The target is a SpoIIAA-like protein from Hymenobacter. Its site spans several loops and the adjoining helices, and the binder is a helical miniprotein of 66 residues. Every structure and binding outcome here is computed, and none has been measured.

Target sequence: MPTQLTNGFGKVYLTIDYDAANQWVYNDWIGYQTYTGIIAGADACLLPLREHACSCLLNDNRRVIGPWDHAVEWIVTNWANRAAEQGLTHFAHVASPDSLAAHSAEAMHLGIGGRLQMRMFGDMAQAQSWLRAARLGAVEKQVV

Starting binder: MEEELEKLKRKVIARFGVPEEEVEKMMDYARKHYSEKLQRQFVRAFQIILDEGLEGDFRLILKDMQ

The predicted pose of the binder on its target:
Amino acid sequence: MPTQLTNGFGKVYLTIDYDAANQWVYNDWIGYQTYTGIIAGADACLLPLREHACSCLLNDNRRVIGPWDHAVEWIVTNWANRAAEQGLTHFAHVASPDSLAAHSAEAMHLGIGGRLQMRMFGDMAQAQSWLRAARLGAVEKQVV
Amino acid sequence: MEEELEKLKRKVIARFGVPEEEVEKMMDYARKHYSEKLQRQFVRAFQIILDEGLEGDFRLILKDMQ
């Protein structure tokens, strides 16, 4: 049951969906991302992460237009701690190389540090492969 | 690159009637924080936003760029 968040003109700027087959939450961000929209979206995706006891997030910025530098400090100082505390371990971030959105994401990556494993990808398939490998590693470790 | 930032500024002022000073702050943000390559993408990004009517409340965008 995907969640859609809309801006003040009724345009969807974020879709949040739990992928049960792959066991990750998928965020598809669309267009320009305001500060308040990012806060709302980042908080909203914590719900399915908690509800499904999900440790993996696939965060897609391929359709983001323009920068989101303005939200980086809040993500780093507030959201990342709460996400990690509730069990997020792997954060795959997809953005077009050399884009403004990728530039914002580099600042976020640096600020998050080791609180959770964040990796940036220019290729969706590589991001998905990394998250699948993380899941397989977790299952193998539990058996031992 | 200055020509492209000036053109974007004029388009924003004409479309929304916002004070030139506030739009100049938006352009100054881009000059301060981005390489010439990223400034070109900034201009293109906001041209797309304006052309497709995706801006929402543009004063929120101006606030973000401070």

At the outset, binder Y29 and Y34 hydrogen-bond to target D69. Binder K37, L38 and Q41, on helix 3, meet the target stretch from D98 to H103, while later residues of helices 3 and 4 gather around target Y32 and P67. Below, residues belong to the binder unless marked as the target's.

Step 1 is V18A/H33N. Loop residue V18 has no lasting target contact, and H33 in helix 2 only grazes target H103. The variant is a better predicted binder, and both swaps are kept. The new residues contact the target no more than the old, and Y34 leaves target P67, so the contacts do not explain the gain.

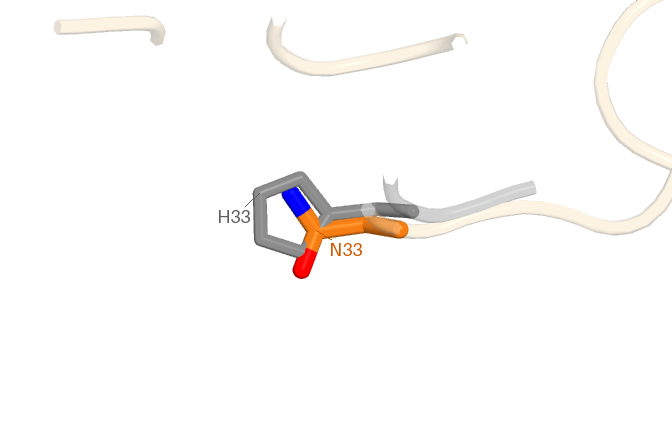
H33N, with the old side chain gray and the new orange; target residues, blue in other close-ups, are too distant to appear. These views use one predicted model apiece and draw its polar contacts as dashes; the text goes by what most predictions agree on, which may be fewer bonds.

Step 2, R44E/D57E, changes a helix 3 arginine without a stable partner and a helix 4 aspartate that brushes target F9. A predicted loss follows, and the pair is dropped. E57 and L60 now rest on target F9, but F46 and I49 lose target Y32, which may outweigh that addition.

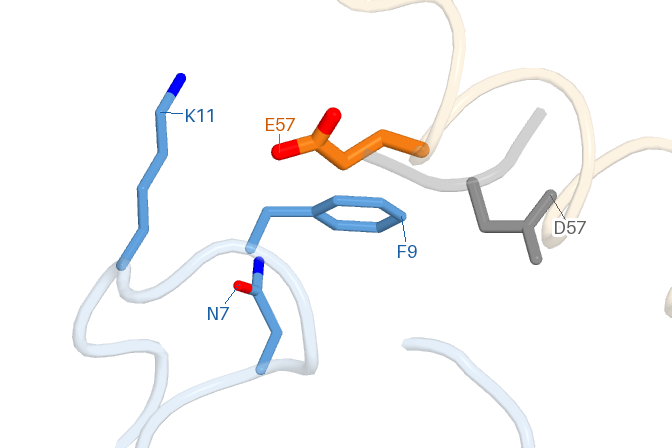
D57E beside target N7, F9 and K11.

In step 3, L54E/D64N, loop residue L54 lightly touches target K11 and I65, while D64 in helix 4 hydrogen-bonds to target Y32 and the Y35 backbone and lies against target H70. The result is a far poorer predicted binder and is discarded. The pose shifts, N64 retains neither bond, and Y29 and Y34 release target D69. These broken hydrogen bonds may contribute, though neither swap is isolated.

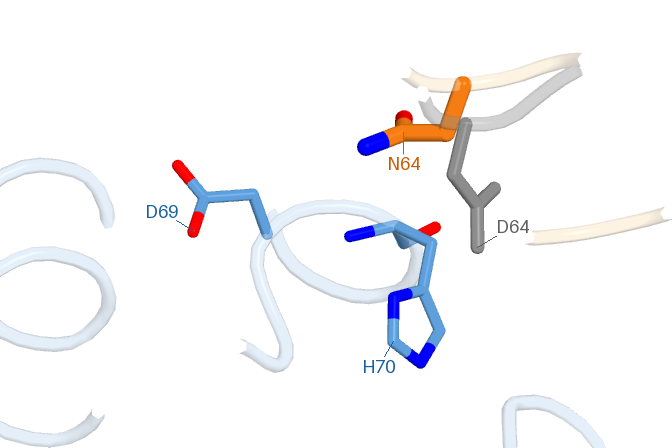
D64N near target D69 and H70, with the old binder superposed on the new pose.

Step 4, L38T/I61Y, replaces the leucine against target L100 and H103 and the helix 4 isoleucine against target Y32. The predicted loss is large, and neither swap stays. No reliable pose emerges; a small polar threonine may weaken hydrophobic packing, or tyrosine may crowd its neighbours.

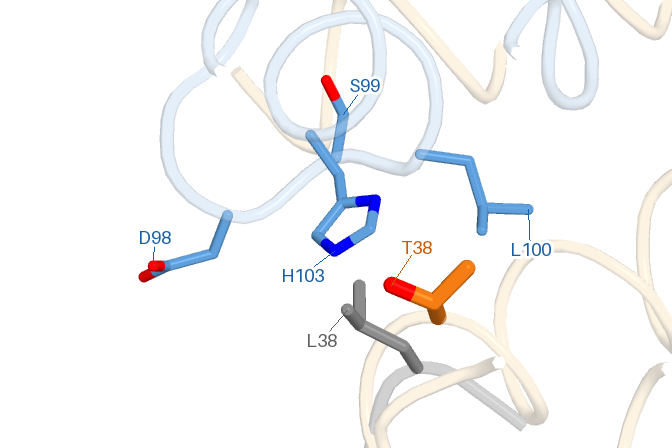
L38T placed on the earlier pose, with target D98, S99, L100 and H103.

Step 5 makes R44E alone, where arginine has no persistent target contact. This brings a predicted gain and becomes the best design so far. In a shifted pose, E44 meets target I65, I48 meets target Y32, and L38 and Q41 reach target S99, although both bonds to target D69 go. The new seating probably helps, and the contrast with step 2 implicates D57E in that setting.

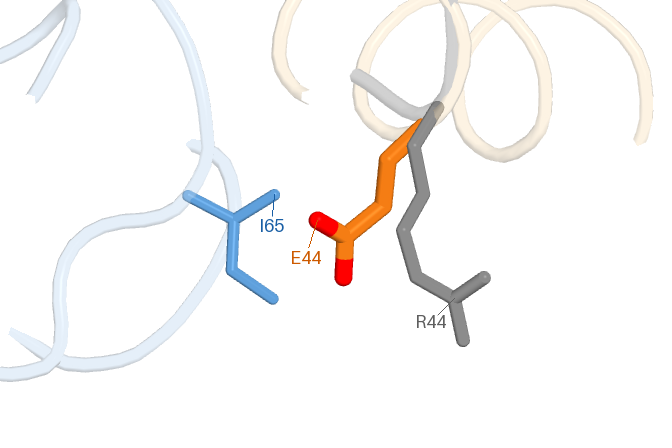
R44E and target I65, with the old binder superposed on the new pose.

Step 6 is L38I/L60S. L38 touches target S99, L100 and H103, and L60 in helix 4 touches target Y35 and H70. A much poorer predicted binder results and is set aside. I38 trades target H103 for D98, and S60 loses target Y35, suggesting that leucine's shape matters at one or both positions.

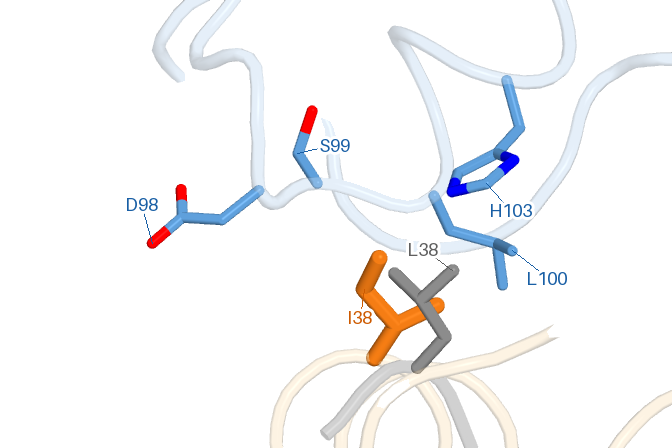
L38I among target D98, S99, L100 and H103.

Step 7, E52L, alters a helix 3 glutamate lying against target F9. It is rejected after a large predicted loss. L52 finds no lasting partner, and the binder shifts, recovering the bonds to target D69 but shedding packing gained in step 5. Glutamate may suit this edge because the positively charged target K11 is nearby.

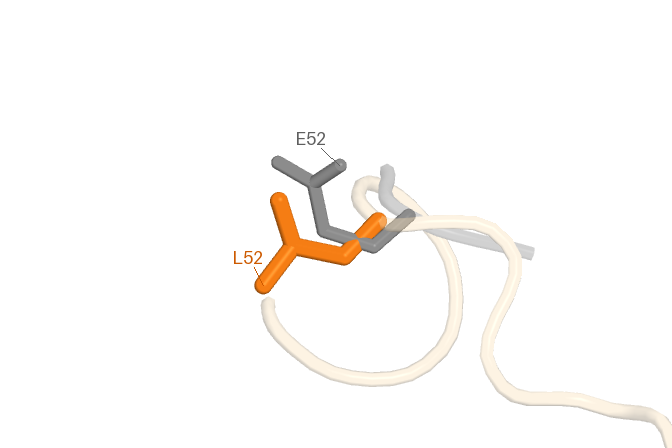
E52L, with the old binder superposed on the new pose and no target residue within range.

In step 8, L38E/F42I, the leucine contacts target S99, L100 and H103, and F42 in helix 3 skims target L100. This variant is a far poorer predicted binder and is not retained. The pose moves, both new side chains touch only target L100, and Q41 loses its bond to that residue's backbone. A charge against this hydrophobic surface is a plausible cause.

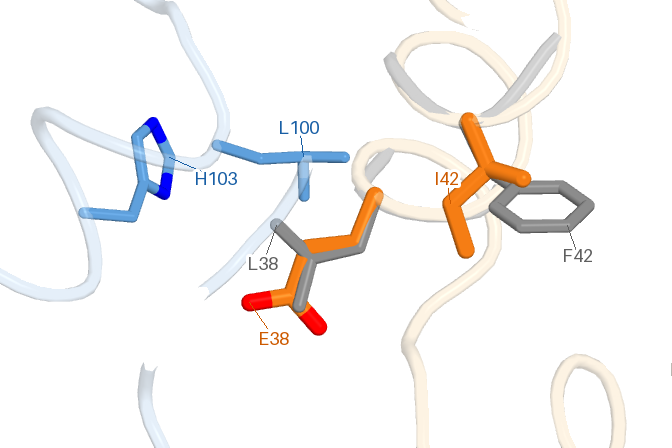
L38E/F42I with target L100 and H103, the old binder superposed on the new pose.

Step 9, K37F, replaces the lysine that forms a salt bridge with target D98. The outcome is a predicted loss, so lysine stays. F37 still touches target D98 but cannot pair with its charge, which likely explains the difference.

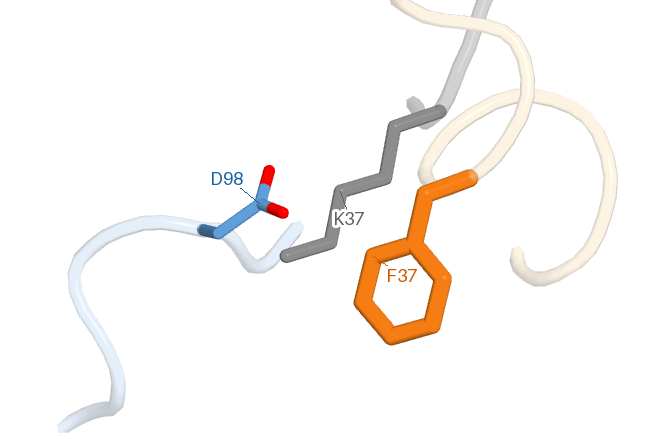
K37F next to target D98.

Step 10 is A45Y/L60Y. A45 in helix 3 has faint contact with target Y32, I65, G66 and P67, and L60 leans on target Y35 and H70. A large predicted loss rules the pair out. Y45 presses on target Y32, G66 and P67, and Y60 keeps leucine's partners, but E44 and I48 lose target I65. The added bulk may pry neighbouring contacts apart.

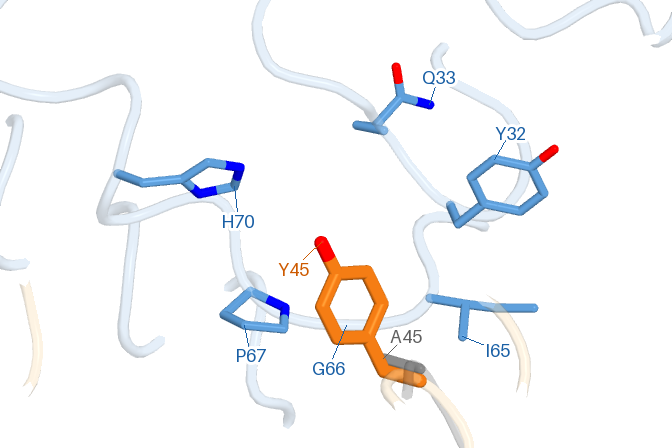
A45Y with target Y32, Q33, I65, G66, P67 and H70.

Step 11, Q41D/I49M, changes the glutamine bonded to the backbone of target D98 and L100, and a helix 3 isoleucine against target Y32. Predicted binding is essentially unchanged, and the best design so far stands. D41 bonds to the backbone of target G66 and L100, and M49 keeps target Y32, so the exchange appears roughly even.

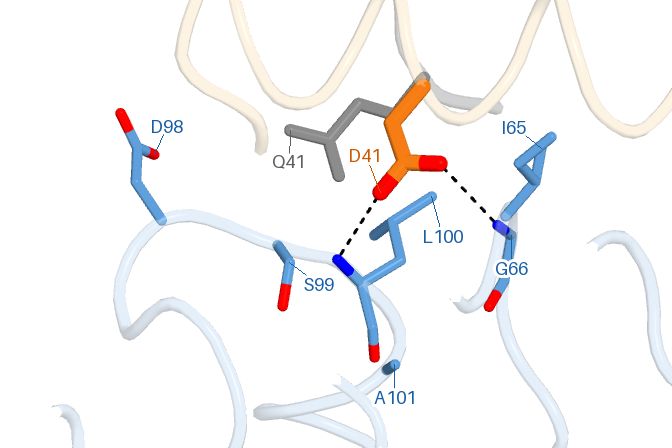
Q41D with target I65, G66 and D98 through A101.

Step 12 is D57E/D64F. In the current pose, D57 hydrogen-bonds to target Y32, H70 and the Y35 backbone, whereas D64 only grazes target D69 and H70. The pair yields a better predicted binder and is carried forward. E57 preserves the network, F64 lies against target D69 and H70, Y29 and Y34 regain target D69, and the N33 backbone bonds to target H103. The ring may fill underused space, but credit cannot be divided between the swaps.

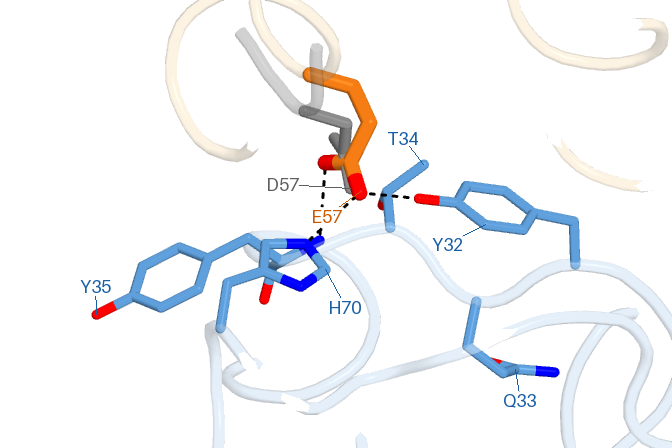
D57E with target Y32, Q33, T34, Y35 and H70.

Step 13, L60H, replaces a leucine now resting on target Y35. There is no clear predicted gain or loss, and leucine remains. H60 touches both target Y35 and H70, so its ring seems an adequate substitute.

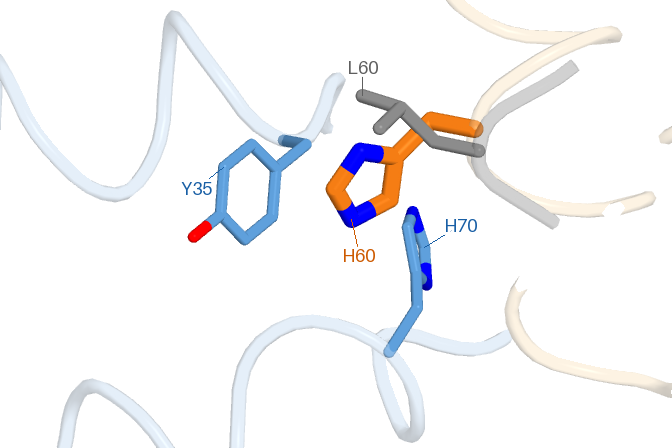
L60H beside target Y35 and H70.

In step 14, Y34F/E57D, loop residue Y34 bonds to target D69 and touches target L100 and H103, while E57 bonds to target Y32, H70 and the Y35 backbone. The variant is a poorer predicted binder and is dropped. F34, lacking the hydroxyl, keeps only target L100, and the shorter D57 loses target Y32. Either missing bond could matter.

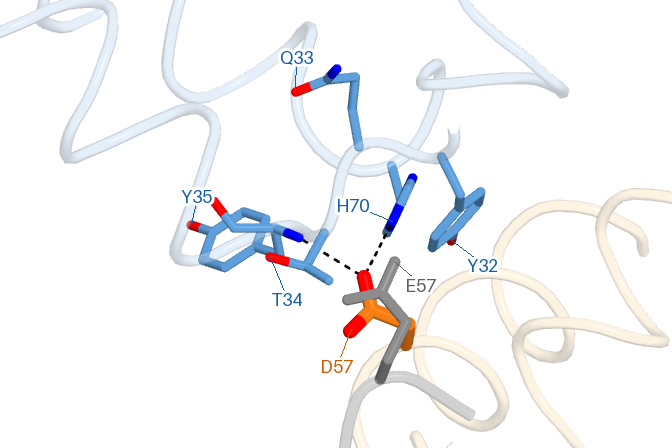
E57D with target Y32, Q33, T34, Y35 and H70.

Step 15, Q41D/I61E, alters the glutamine bonded to the backbone of target D98 and L100, and the isoleucine now against target H70. The predicted loss is large, and both swaps are abandoned. D41 bonds as in step 11 and E61 bonds to target Y32, but Y29 and Y34 lose target D69. Since Q41D is tolerated in step 11, the charge at 61 is the likelier cause, though the backgrounds differ.

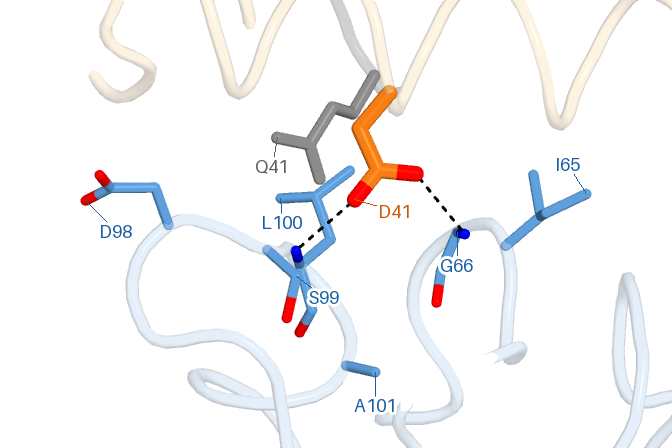
Q41D beside target I65, G66, D98, S99, L100 and A101.

Step 16 is V23A/F64E. V23 in helix 2 has no stable target contact, and F64 covers target D69 and H70. This is a much poorer predicted binder and is not kept. E64 retains only target H70. Repulsion from target D69 may contribute, as may looser packing within the binder around A23.

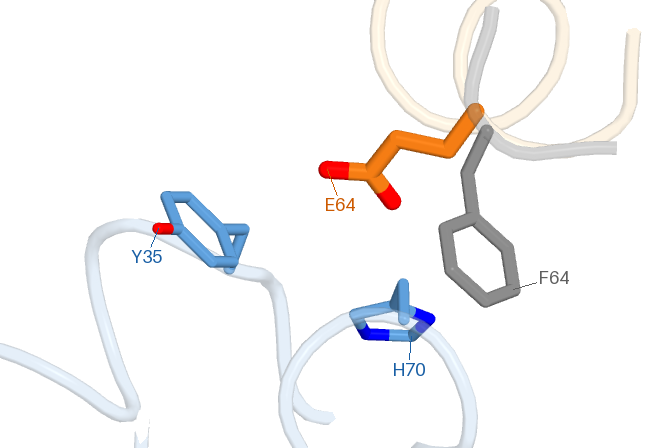
F64E with target Y35 and H70, the old binder superposed on the new pose.

The overall best is the design from step 12, V18A/H33N/R44E/D57E/D64F. It is a far better predicted binder than the start, with a confidently modelled interface.

Final binder: MEEELEKLKRKVIARFGAPEEEVEKMMDYARKNYSEKLQRQFVEAFQIILDEGLEGEFRLILKFMQ

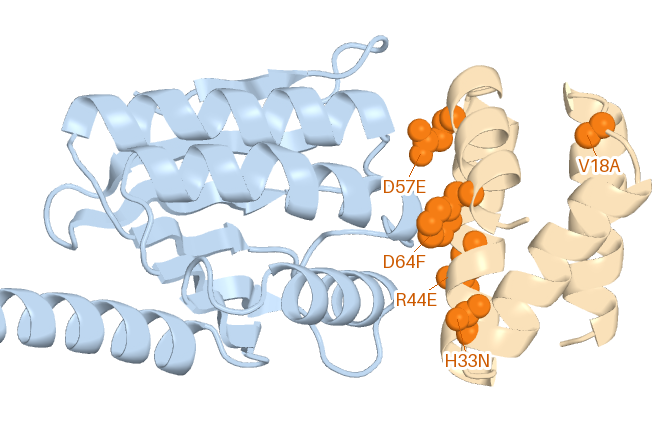
The final complex, with the target pale blue, the binder pale orange and side chains changed from the start as orange spheres.

The predictions favor a binder that joins several patches. Along target D98 to H103, they favor a positive charge at 37, leucine at 38 and a side chain at 41 that hydrogen-bonds to the target backbone. Tyrosines at 29 and 34 supply hydroxyls to target D69. Hydrophobic residues at 48 and 49 cover target Y32, and glutamate at 52 touches target F9 and pairs with target K11. Glutamate is preferred to arginine at 44, although its target contact does not persist. Around target Y35 and H70, the favored arrangement is a hydrogen-bonding acid at 57, leucine or histidine at 60, isoleucine at 61 and phenylalanine at 64.

Single swaps argue against hydrophobic replacements for K37 and E52. Less certainly, because the evidence comes from pairs, the predictions disfavor replacing L38, removing the Y34 hydroxyl, adding tyrosine bulk at 45 and 60 together, and placing glutamate at 61 or 64.